The target is an RNA-binding S4 domain-containing protein, and the chain used here may be only one domain of it.

Target sequence: MKNTKHLYQHFIEEDREFVDKSLEQMQRVEDSYAFEVTSFVNPHQVEILRNLGNHLQLQIFSSSDFYTSEFAKVIIAPLYYELQLSDFEMDLLEINYANKFYQLTHSQIMGTLLNQLGIERKVFGDILVASGRAQLMVDRKFTQFFIDHISKIAKTPVKLKQVDFSQQIATQIDSKLIDVLVSSMRLDKVVAVSFRLSRSVAVRLIVTKQVKVNYSIVDNPSHHLMLNDLISVRGYGRVRVLRENGFSKNGKYKLTVELLSSK

The binder is a nanobody, a single antibody domain that usually grips its target through three loops, CDR1 to CDR3.

Starting design: EVQLVESGGGLVQTGDSLRLSCAASGSTGNINSMAWFRQAPGKQRELVARVINTGTTIYADFAKVRFTISRDTAKQTVYLQMSSLRPEDTAVYYCAVYRWFLAYWGQGTQVTVSS

Modelled complex:
Amino acid sequence: MKNTKHLYQHFIEEDREFVDKSLEQMQRVEDSYAFEVTSFVNPHQVEILRNLGNHLQLQIFSSSDFYTSEFAKVIIAPLYYELQLSDFEMDLLEINYANKFYQLTHSQIMGTLLNQLGIERKVFGDILVASGRAQLMVDRKFTQFFIDHISKIAKTPVKLKQVDFSQQIATQIDSKLIDVLVSSMRLDKVVAVSFRLSRSVAVRLIVTKQVKVNYSIVDNPSHHLMLNDLISVRGYGRVRVLRENGFSKNGKYKLTVELLSSK
Amino acid sequence: EVQLVESGGGLVQTGDSLRLSCAASGSTGNINSMAWFRQAPGKQRELVARVINTGTTIYADFAKVRFTISRDTAKQTVYLQMSSLRPEDTAVYYCAVYRWFLAYWGQGTQVTVSS
Repeated sequence: MKNTKHLYQHFIEEDREFVDKSLEQMQRVEDSYAFEVTSFVNPHQVEILRNLGNHLQLQIFSSSDFYTSEFAKVIIAPLYYELQLSDFEMDLLEINYANKFYQLTHSQIMGTLLNQLGIERKVFGDILVASGRAQLMVDRKFTQFFIDHISKIAKTPVKLKQVDFSQQIATQIDSKLIDVLVSSMRLDKVVAVSFRLSRSVAVRLIVTKQVKVNYSIVDNPSHHLMLNDLISVRGYGRVRVLRENGFSKNGKYKLTVELLSSK
Repeated sequence: EVQLVESGGGLVQTGDSLRLSCAASGSTGNINSMAWFRQAPGKQRELVARVINTGTTIYADFAKVRFTISRDTAKQTVYLQMSSLRPEDTAVYYCAVYRWFLAYWGQGTQVTVSS
């Protein structure tokens, strides 16, 4: 294995376990000259993999470059590898149900998978919901398990069936741009203005670990935000910091943020 | 927020070539990929071709020989060069951009191929 100690200086402590696991996987790729594919990872973890792969001169392909998705499977490959989409080992399942009587929600599906069935988050990807339809991206290794063992979601009877990705439900995330003013790029201030909360409520949400920045819990209200950071606040939603637009007459930063919501 | 403007469609004869273009504007940082889709009357929208930000391309089987996707990153513009057009290529062609985990779509441009 090449000396990789210097690569850790580019990552925060919260990412260390993922970096360790990723470097082990990349070592296997180098040793075997064969590609590997990850379990489902979040967008922040995709960027970690791209950074590590660039330093180690490995090819990195994310399924999210080819299928609209938040969570992705990532191929790690030697330079001679030619991409085959089937190598992502990812399947799309349609969740069939009596849509005249029920409308499944994202939270019902997530809760059933994680809490009732105890399925690990890395085993499945995006949950796609539209009027009367629902789909789930899964690791191919578990496709038959999902089909055989999931017969209801919440109280709704279902039947899962593998479908081609050409049948993928279009993205159901709405976005809304809003302009806000903050005195500094602090997490507490951006959370407060973005969700129309008092500063004290925003601080409480942060210190009680109900806020994530780029999929990691951040409990420091003074955490400095950068452009393109994704902030998730339990119970309120998600916001992305898009741009700074100079200063107001009162000397505050003008920001454009993108509020994200499920349809 | 990304706005997409397609151009280059029209009425052509079998065997002709067309070049579609799609310019992305607005918040164009962090684009993962750009793609062309098409939708014929009464059919589902289908991928024609995709190019990711590193240059790798993927084509639908019907497009592999006759169509070429390319991207000008300086202009944030994607092109679809279509040659040897056939009547079954008649469709509305849509530009799509994946940015983060969101998809943005253009209004579409009509391509009609007469026999």

Residues are numbered sequentially along each chain, not by an antibody scheme. Every structure, gain, loss and tie described below is a computed estimate, not a measurement, and whether any of these designs really binds is unknown.

In the modelled complex, the starting nanobody sits over a patch that is part greasy, part polar and part charged. CDR1 lies near the target's D65: binder N32 rests against it, S33 hydrogen-bonds to its backbone, and N30 hydrogen-bonds to target N228. CDR2 supplies I52, T56 and I58, which meet target F61, F66 and L85. CDR3 does the most varied work. Binder Y98 lies on target Y67 and T68, R99 forms a salt bridge with E258 while sitting close to the like-charged R240, W100 covers R240, F101 reaches I173, L260 and E70, and L102 touches I173. This design is the first template, the running best against which each variant is compared.

## Trial 1: L to F at position 102

The change is L to F at position 102, in CDR3. Taken on its own, it is predicted to disfavor binding strongly, so the template stays as it is. In the template, L102 makes a compact greasy contact with target I173. With phenylalanine, the model no longer places the binder reliably, so no new contact can be described. A plausible reason is size: a broad, rigid ring may be harder to accommodate beside I173 than leucine.

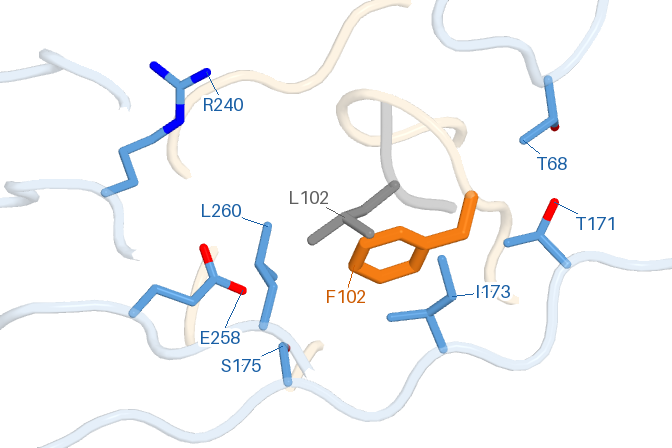
L to F at position 102, shown with target residues including T171, I173 and L260; the old side chain is gray, the new one orange and the target blue. In every panel, a dashed line is a polar contact in that particular model; a bond that most other predictions lack is treated as absent in the text.

## Trial 2: N to L at position 32

The change is N to L at position 32, in CDR1. For this variant, the predicted binding affinity declines sharply, and the template is kept. N32 rests against the target's D65, an acidic residue. The leucine variant has no dependable modelled interface. The likely problem is polarity, since leucine's greasy side chain offers an acid neither charge nor a hydrogen bond.

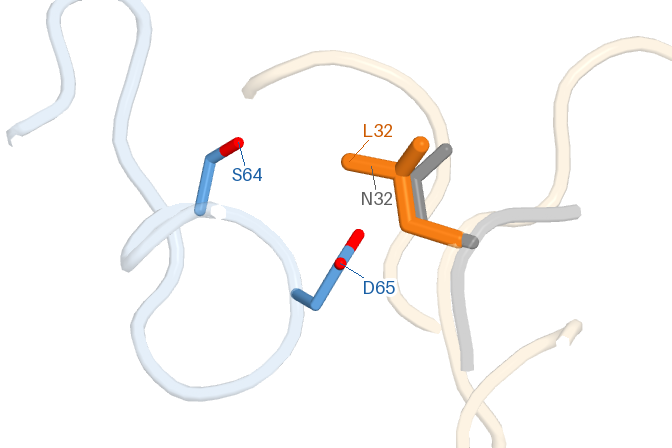
N to L at position 32, shown with target residues S64 and D65.

## Trial 3: S to K at 33, I to D at 52, W to Y at 100, Y to V at 104

Four changes arrive together: S to K at position 33, I to D at 52, W to Y at 100 and Y to V at 104. The variant looks like a much worse binder than the template in the predictions, and none of the four is carried forward. Before the changes, S33 hydrogen-bonds to the backbone of target D65, I52 touches F61, D65 and F66, W100 covers R240, and Y104 makes only slight contact with E258. Afterward the interface cannot be modelled with confidence. Aspartate at 52 is a reasonable suspect, because it would set a negative charge near D65 and among phenylalanines, but the trial cannot separate the four effects.

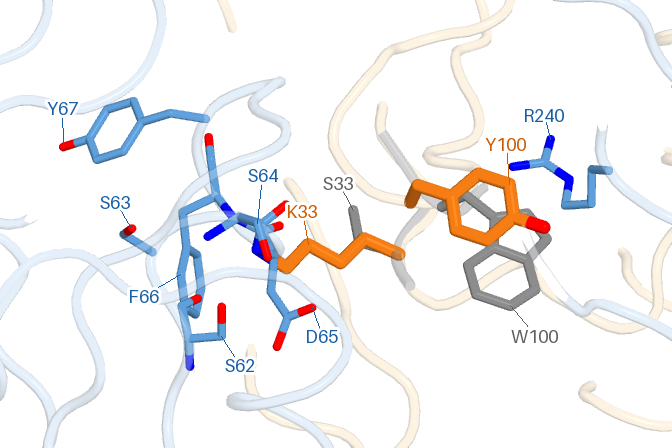
W to Y at position 100 and S to K at position 33, laid onto the earlier design's pose, with target residues including D65, F66 and R240.

## Trial 4: I to S at position 58

The change is I to S at position 58, in CDR2. If it is made, binding to the target is likely to be much poorer, according to the predictions, and the template does not move. I58 contacts target F66 and L85, both greasy. The serine variant yields no trustworthy placement. Serine is smaller and polar, so it probably gives up hydrophobic contact that this spot rewards.

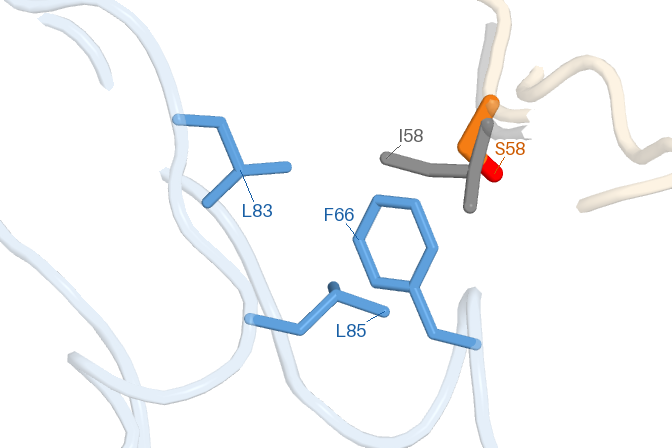
I to S at position 58, laid onto the earlier design's pose, with target residues F66, L83 and L85.

## Trial 5: F to Y at position 101

The change is F to Y at position 101, in CDR3. Taken on its own, it appears in the predictions to disfavor binding by a wide margin, and F101 remains in the template. F101 touches target I173, L260 and E70. Tyrosine keeps the ring and adds only a hydroxyl, yet the modelled interface is no longer dependable. The added polar group may be poorly suited to the greasy part of this contact.

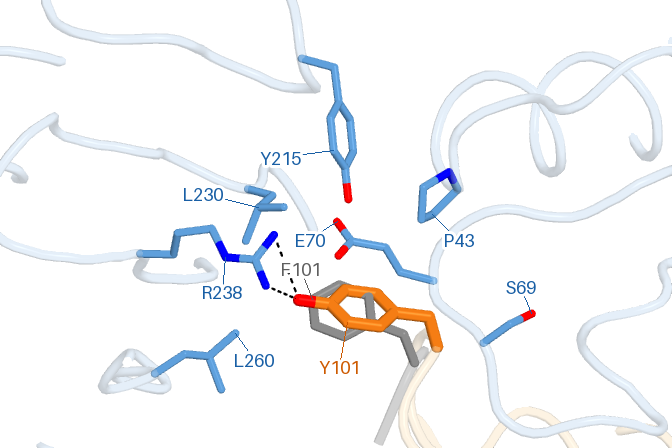
F to Y at position 101, shown with target residues including E70, L230, R238 and L260.

## Trial 6: T to V at position 56

The change is T to V at position 56, in CDR2. For this variant, the predicted binding affinity holds steady, and with no gain to carry forward the template keeps threonine. Both side chains rest against target F61. They are similar in size, and the contact with F61 probably does not depend on threonine's hydroxyl.

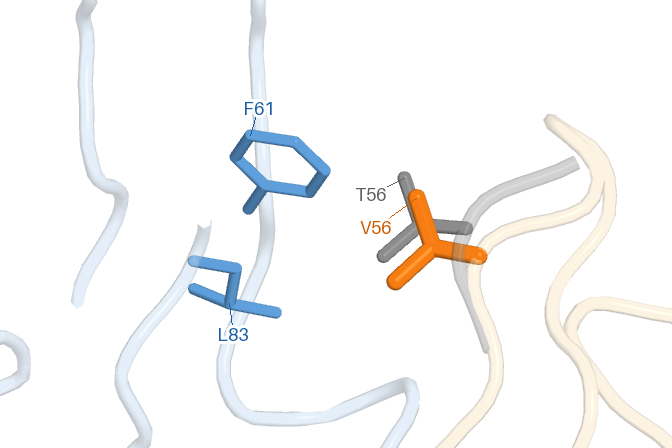
T to V at position 56, shown with target residues F61 and L83.

## Trial 7: I to F at position 52

The change is I to F at position 52, in CDR2. The variant looks like a far worse binder than the template, as modelled, and I52 stays. Isoleucine here touches target F61, D65 and F66. Phenylalanine is also hydrophobic, but the model finds no reliable interface for it. Greasiness alone therefore seems insufficient, and the larger ring may not fit where isoleucine does.

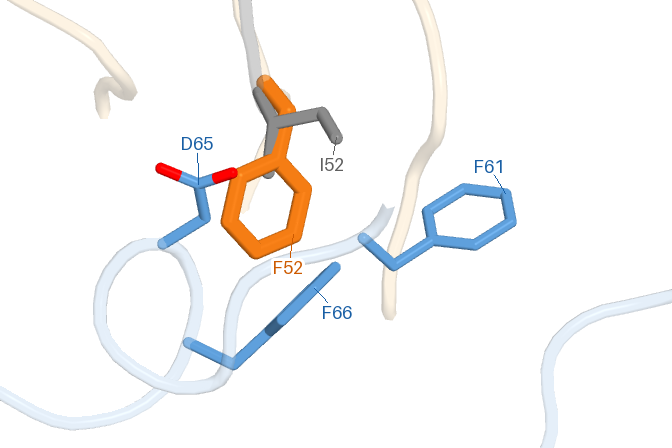
I to F at position 52, laid onto the earlier design's pose, with target residues F61, D65 and F66.

## Trial 8: L to R at position 102

The change is L to R at position 102, the position of trial 1. If it is made, binding is predicted to be better, and the variant becomes the new template. L102 had touched the side chain of target I173. R102 instead lies against T171, and its side chain hydrogen-bonds to the backbone of I173. A long, flexible, polar side chain can plausibly replace a greasy contact with a hydrogen bond here.

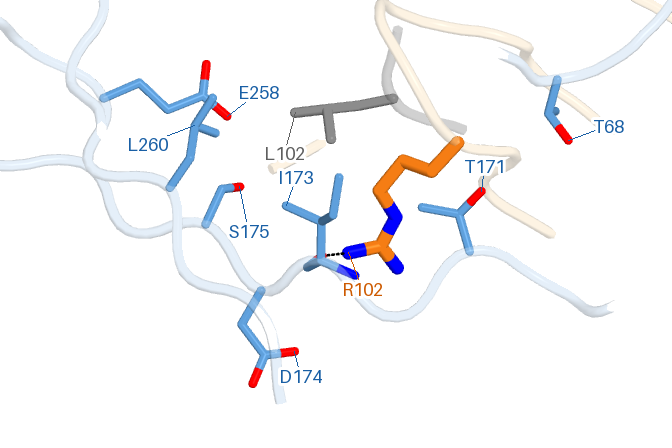
L to R at position 102, shown with target residues including T171, I173 and D174.

## Trial 9: Y to S at position 98

The change is Y to S at position 98, in CDR3. Taken on its own, it is predicted to disfavor binding strongly, and the template keeps Y98. In this template, Y98 covers target F66, Y67 and T68. S98 makes only marginal contact with S64 and T68. Binder N32 gains a hydrogen bond to D65 and A103 now meets T68, but these do not appear to compensate. The likely cost is the lost aromatic surface.

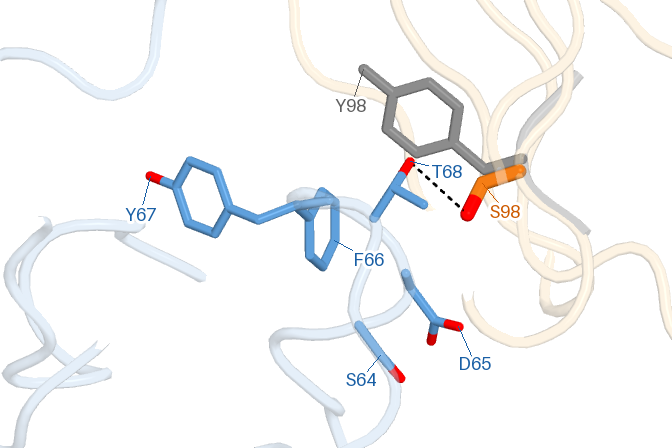
Y to S at position 98, shown with target residues including F66, Y67 and T68.

## Trial 10: A to G at position 103

The change is A to G at position 103, in CDR3. For this variant, the predicted affinity falls steeply, and A103 stays in the template. Either residue only grazes target T68, so the contacts at the position itself do not explain the result. The differences lie elsewhere: binder S27 loses L177, N30 loses its hydrogen bond to N228, and I52 loses F61. Why so small a change would disturb them is unclear.

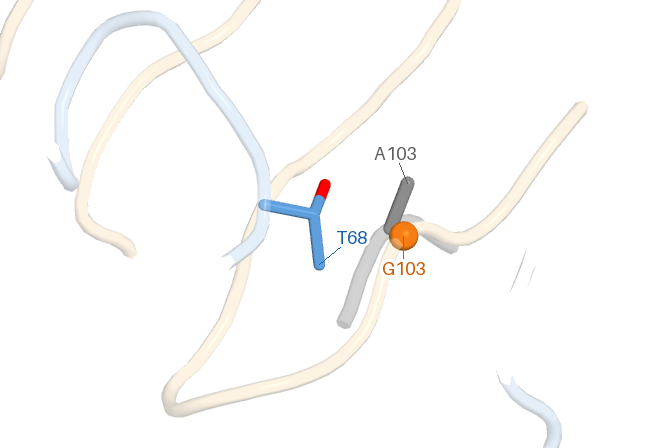
A to G at position 103, shown with target residue T68.

## Trial 11: T to I at 56, Y to S at 98, W to F at 100, R to L at 102

Four changes are made together: T to I at position 56, Y to S at 98, W to F at 100 and R to L at 102, the last restoring the starting residue. The variant looks like a better binder than the template in the predictions, and all four are carried forward.

I56 reaches target F66 as well as F61. S98 now rests on T68 and hydrogen-bonds to it. F100 keeps R240 but gives up W100's contacts with L242, E258 and L260, while L102 returns to I173. Elsewhere, the side chain of R50 hydrogen-bonds to the backbone of F66, and F101 reaches L230. Against this, S27 loses L177, N30 loses N228, and S33 loses its hydrogen bond to D65. The gain belongs to the combination. The extra greasy contact from I56 may contribute, but no single change can be credited.

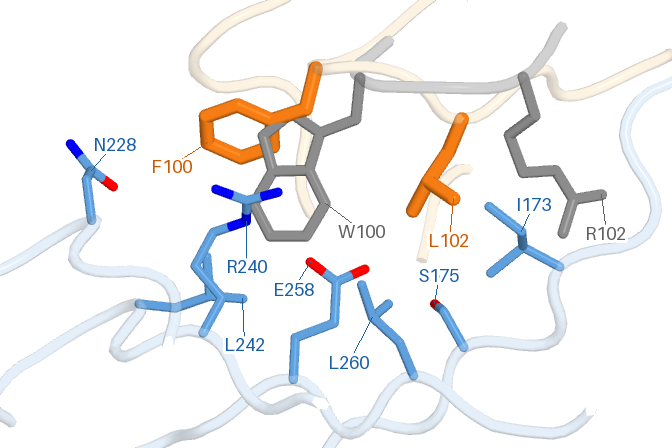
R to L at position 102 and W to F at position 100, shown with target residues including I173, R240 and L242.

## Trial 12: F to L at position 100

The change is F to L at position 100, in CDR3. If it is made, binding is likely to be much poorer, the predictions suggest, and F100 stays. Both side chains lie against target R240. N32 gains a hydrogen bond to D65, while F101 loses I173. Leucine lacks the flat aromatic face that can pair well with arginine's charged group, which may be why keeping the contact is not enough.

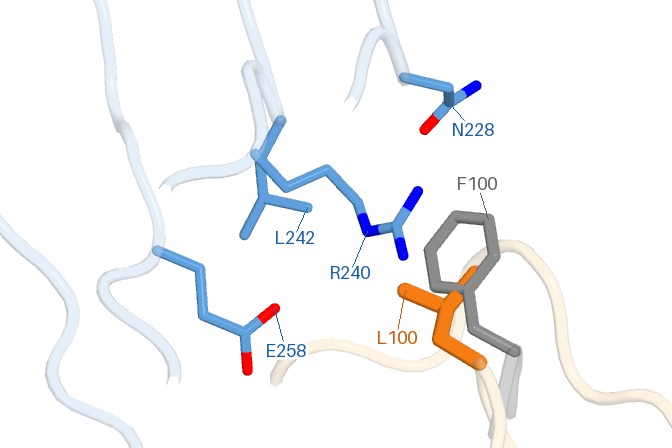
F to L at position 100, shown with target residues N228, R240, L242 and E258.

## Trial 13: A to G at position 103

The change is A to G at position 103, now tried in the template from trial 11. Taken on its own, it is predicted to favor binding strongly, and G103 joins the template. A103 had rested on target T68. The backbone of G103 instead hydrogen-bonds to T171. Framework residues come into play too: F37 meets S166, and the backbone of R45 hydrogen-bonds to S166 and Q167. Glycine's small size and flexibility may let the binder settle closer, though that alone does not explain why the same change fared so differently in trial 10.

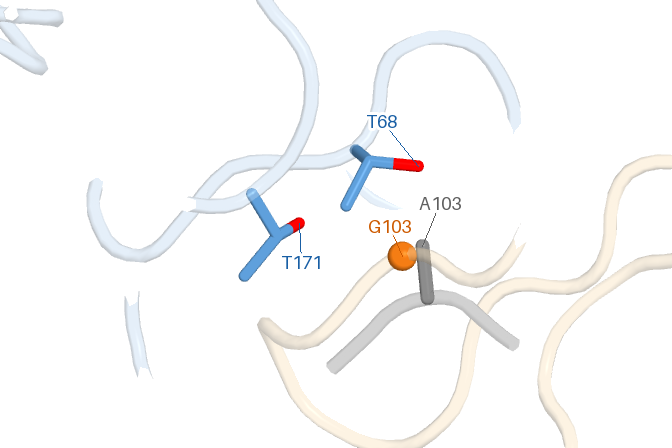
A to G at position 103, shown with target residues T68 and T171.

## Trial 14: G to D at position 103

The change is G to D at position 103. For this variant, the predicted affinity drops severely, and the template keeps glycine. D103 gains contacts: it touches target T68 and T171 and hydrogen-bonds to both, including to the backbone of T171. Yet F37 loses S166 and the backbone of R45 loses Q167. The bulkier, charged side chain may disturb the close framework contact, so more local hydrogen bonds need not mean a better predicted interface.

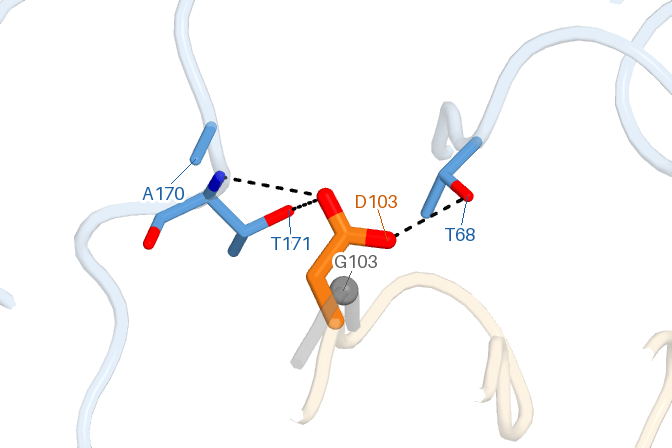
G to D at position 103, shown with target residues T68, A170 and T171.

## Trial 15: S to A at 27, R to Y at 99, F to W at 100, G to A at 103

Four changes come together: S to A at position 27, R to Y at 99, F to W at 100 and G to A at 103. The variant looks like a far worse binder than the template, again by prediction, and none is carried forward. S27 had made only slight contact with target L177, and A27 makes none that lasts. Y99 hydrogen-bonds to R240 but gives up R99's salt bridge with E258. W100 keeps R240 and loses L242. A103 returns to T68, without the backbone hydrogen bond to T171. W105 gains A170, while F37 and R45 lose their contacts with S166 and Q167. The lost salt bridge is a plausible cost, but the effects cannot be separated.

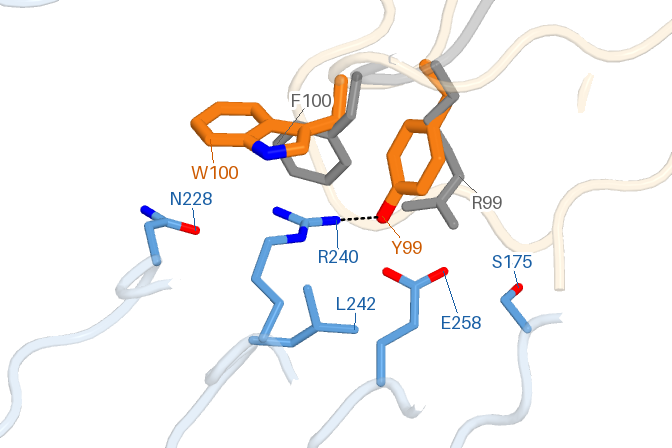
F to W at position 100 and R to Y at position 99, shown with target residues including R240, L242 and E258.

## The best design

The best design overall is the template set in trial 13. It differs from the start by T to I at 56, Y to S at 98, W to F at 100 and A to G at 103, and is predicted to bind far better than the starting design.

Final design: EVQLVESGGGLVQTGDSLRLSCAASGSTGNINSMAWFRQAPGKQRELVARVINTGITIYADFAKVRFTISRDTAKQTVYLQMSSLRPEDTAVYYCAVSRFFLGYWGQGTQVTVSS

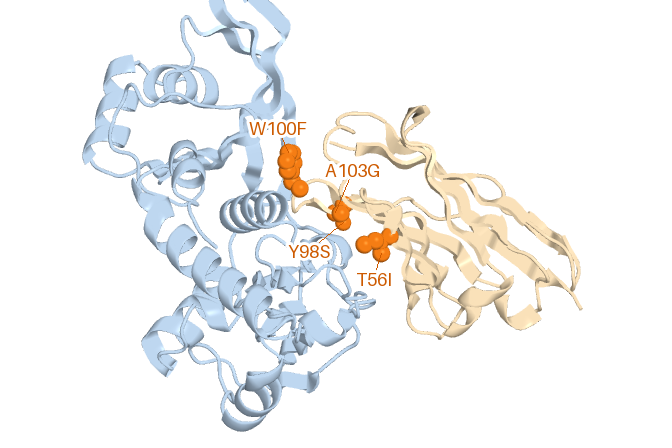
The whole final complex, with the target pale blue, the binder pale orange and the side chains that differ from the start shown as orange spheres.

## What this target wants from a binder

The predictions favor a greasy CDR2 against target F61, F66 and L85. Isoleucine suits positions 52 and 58, where phenylalanine and serine respectively fare badly. Position 56 is more tolerant: valine matches threonine, and isoleucine appears in the best design, though its own share is unproven.

In CDR3, F101 is best left as phenylalanine, facing I173, L230 and L260. Position 100 favors an aromatic side chain over R240. Phenylalanine serves in the best design and leucine does poorly, but the comparison with tryptophan is clouded by accompanying changes. R99 is worth keeping for its salt bridge with E258, although its replacement was tried only in company. Position 102 accepts leucine or arginine, but not phenylalanine.

Two positions depend on their surroundings. Serine at 98 looks poor alone yet belongs to a successful combination, and glycine at 103 looks harmful in one template and very helpful in another. In the final setting, the predictions favor glycine at 103 and warn against aspartate. In CDR1, a polar residue at 32 suits the neighborhood of D65 better than leucine.

The things to avoid are oversized rings in tight greasy spots, polar groups where F66 and L85 want hydrophobic contact, and judging a change by its local contacts alone.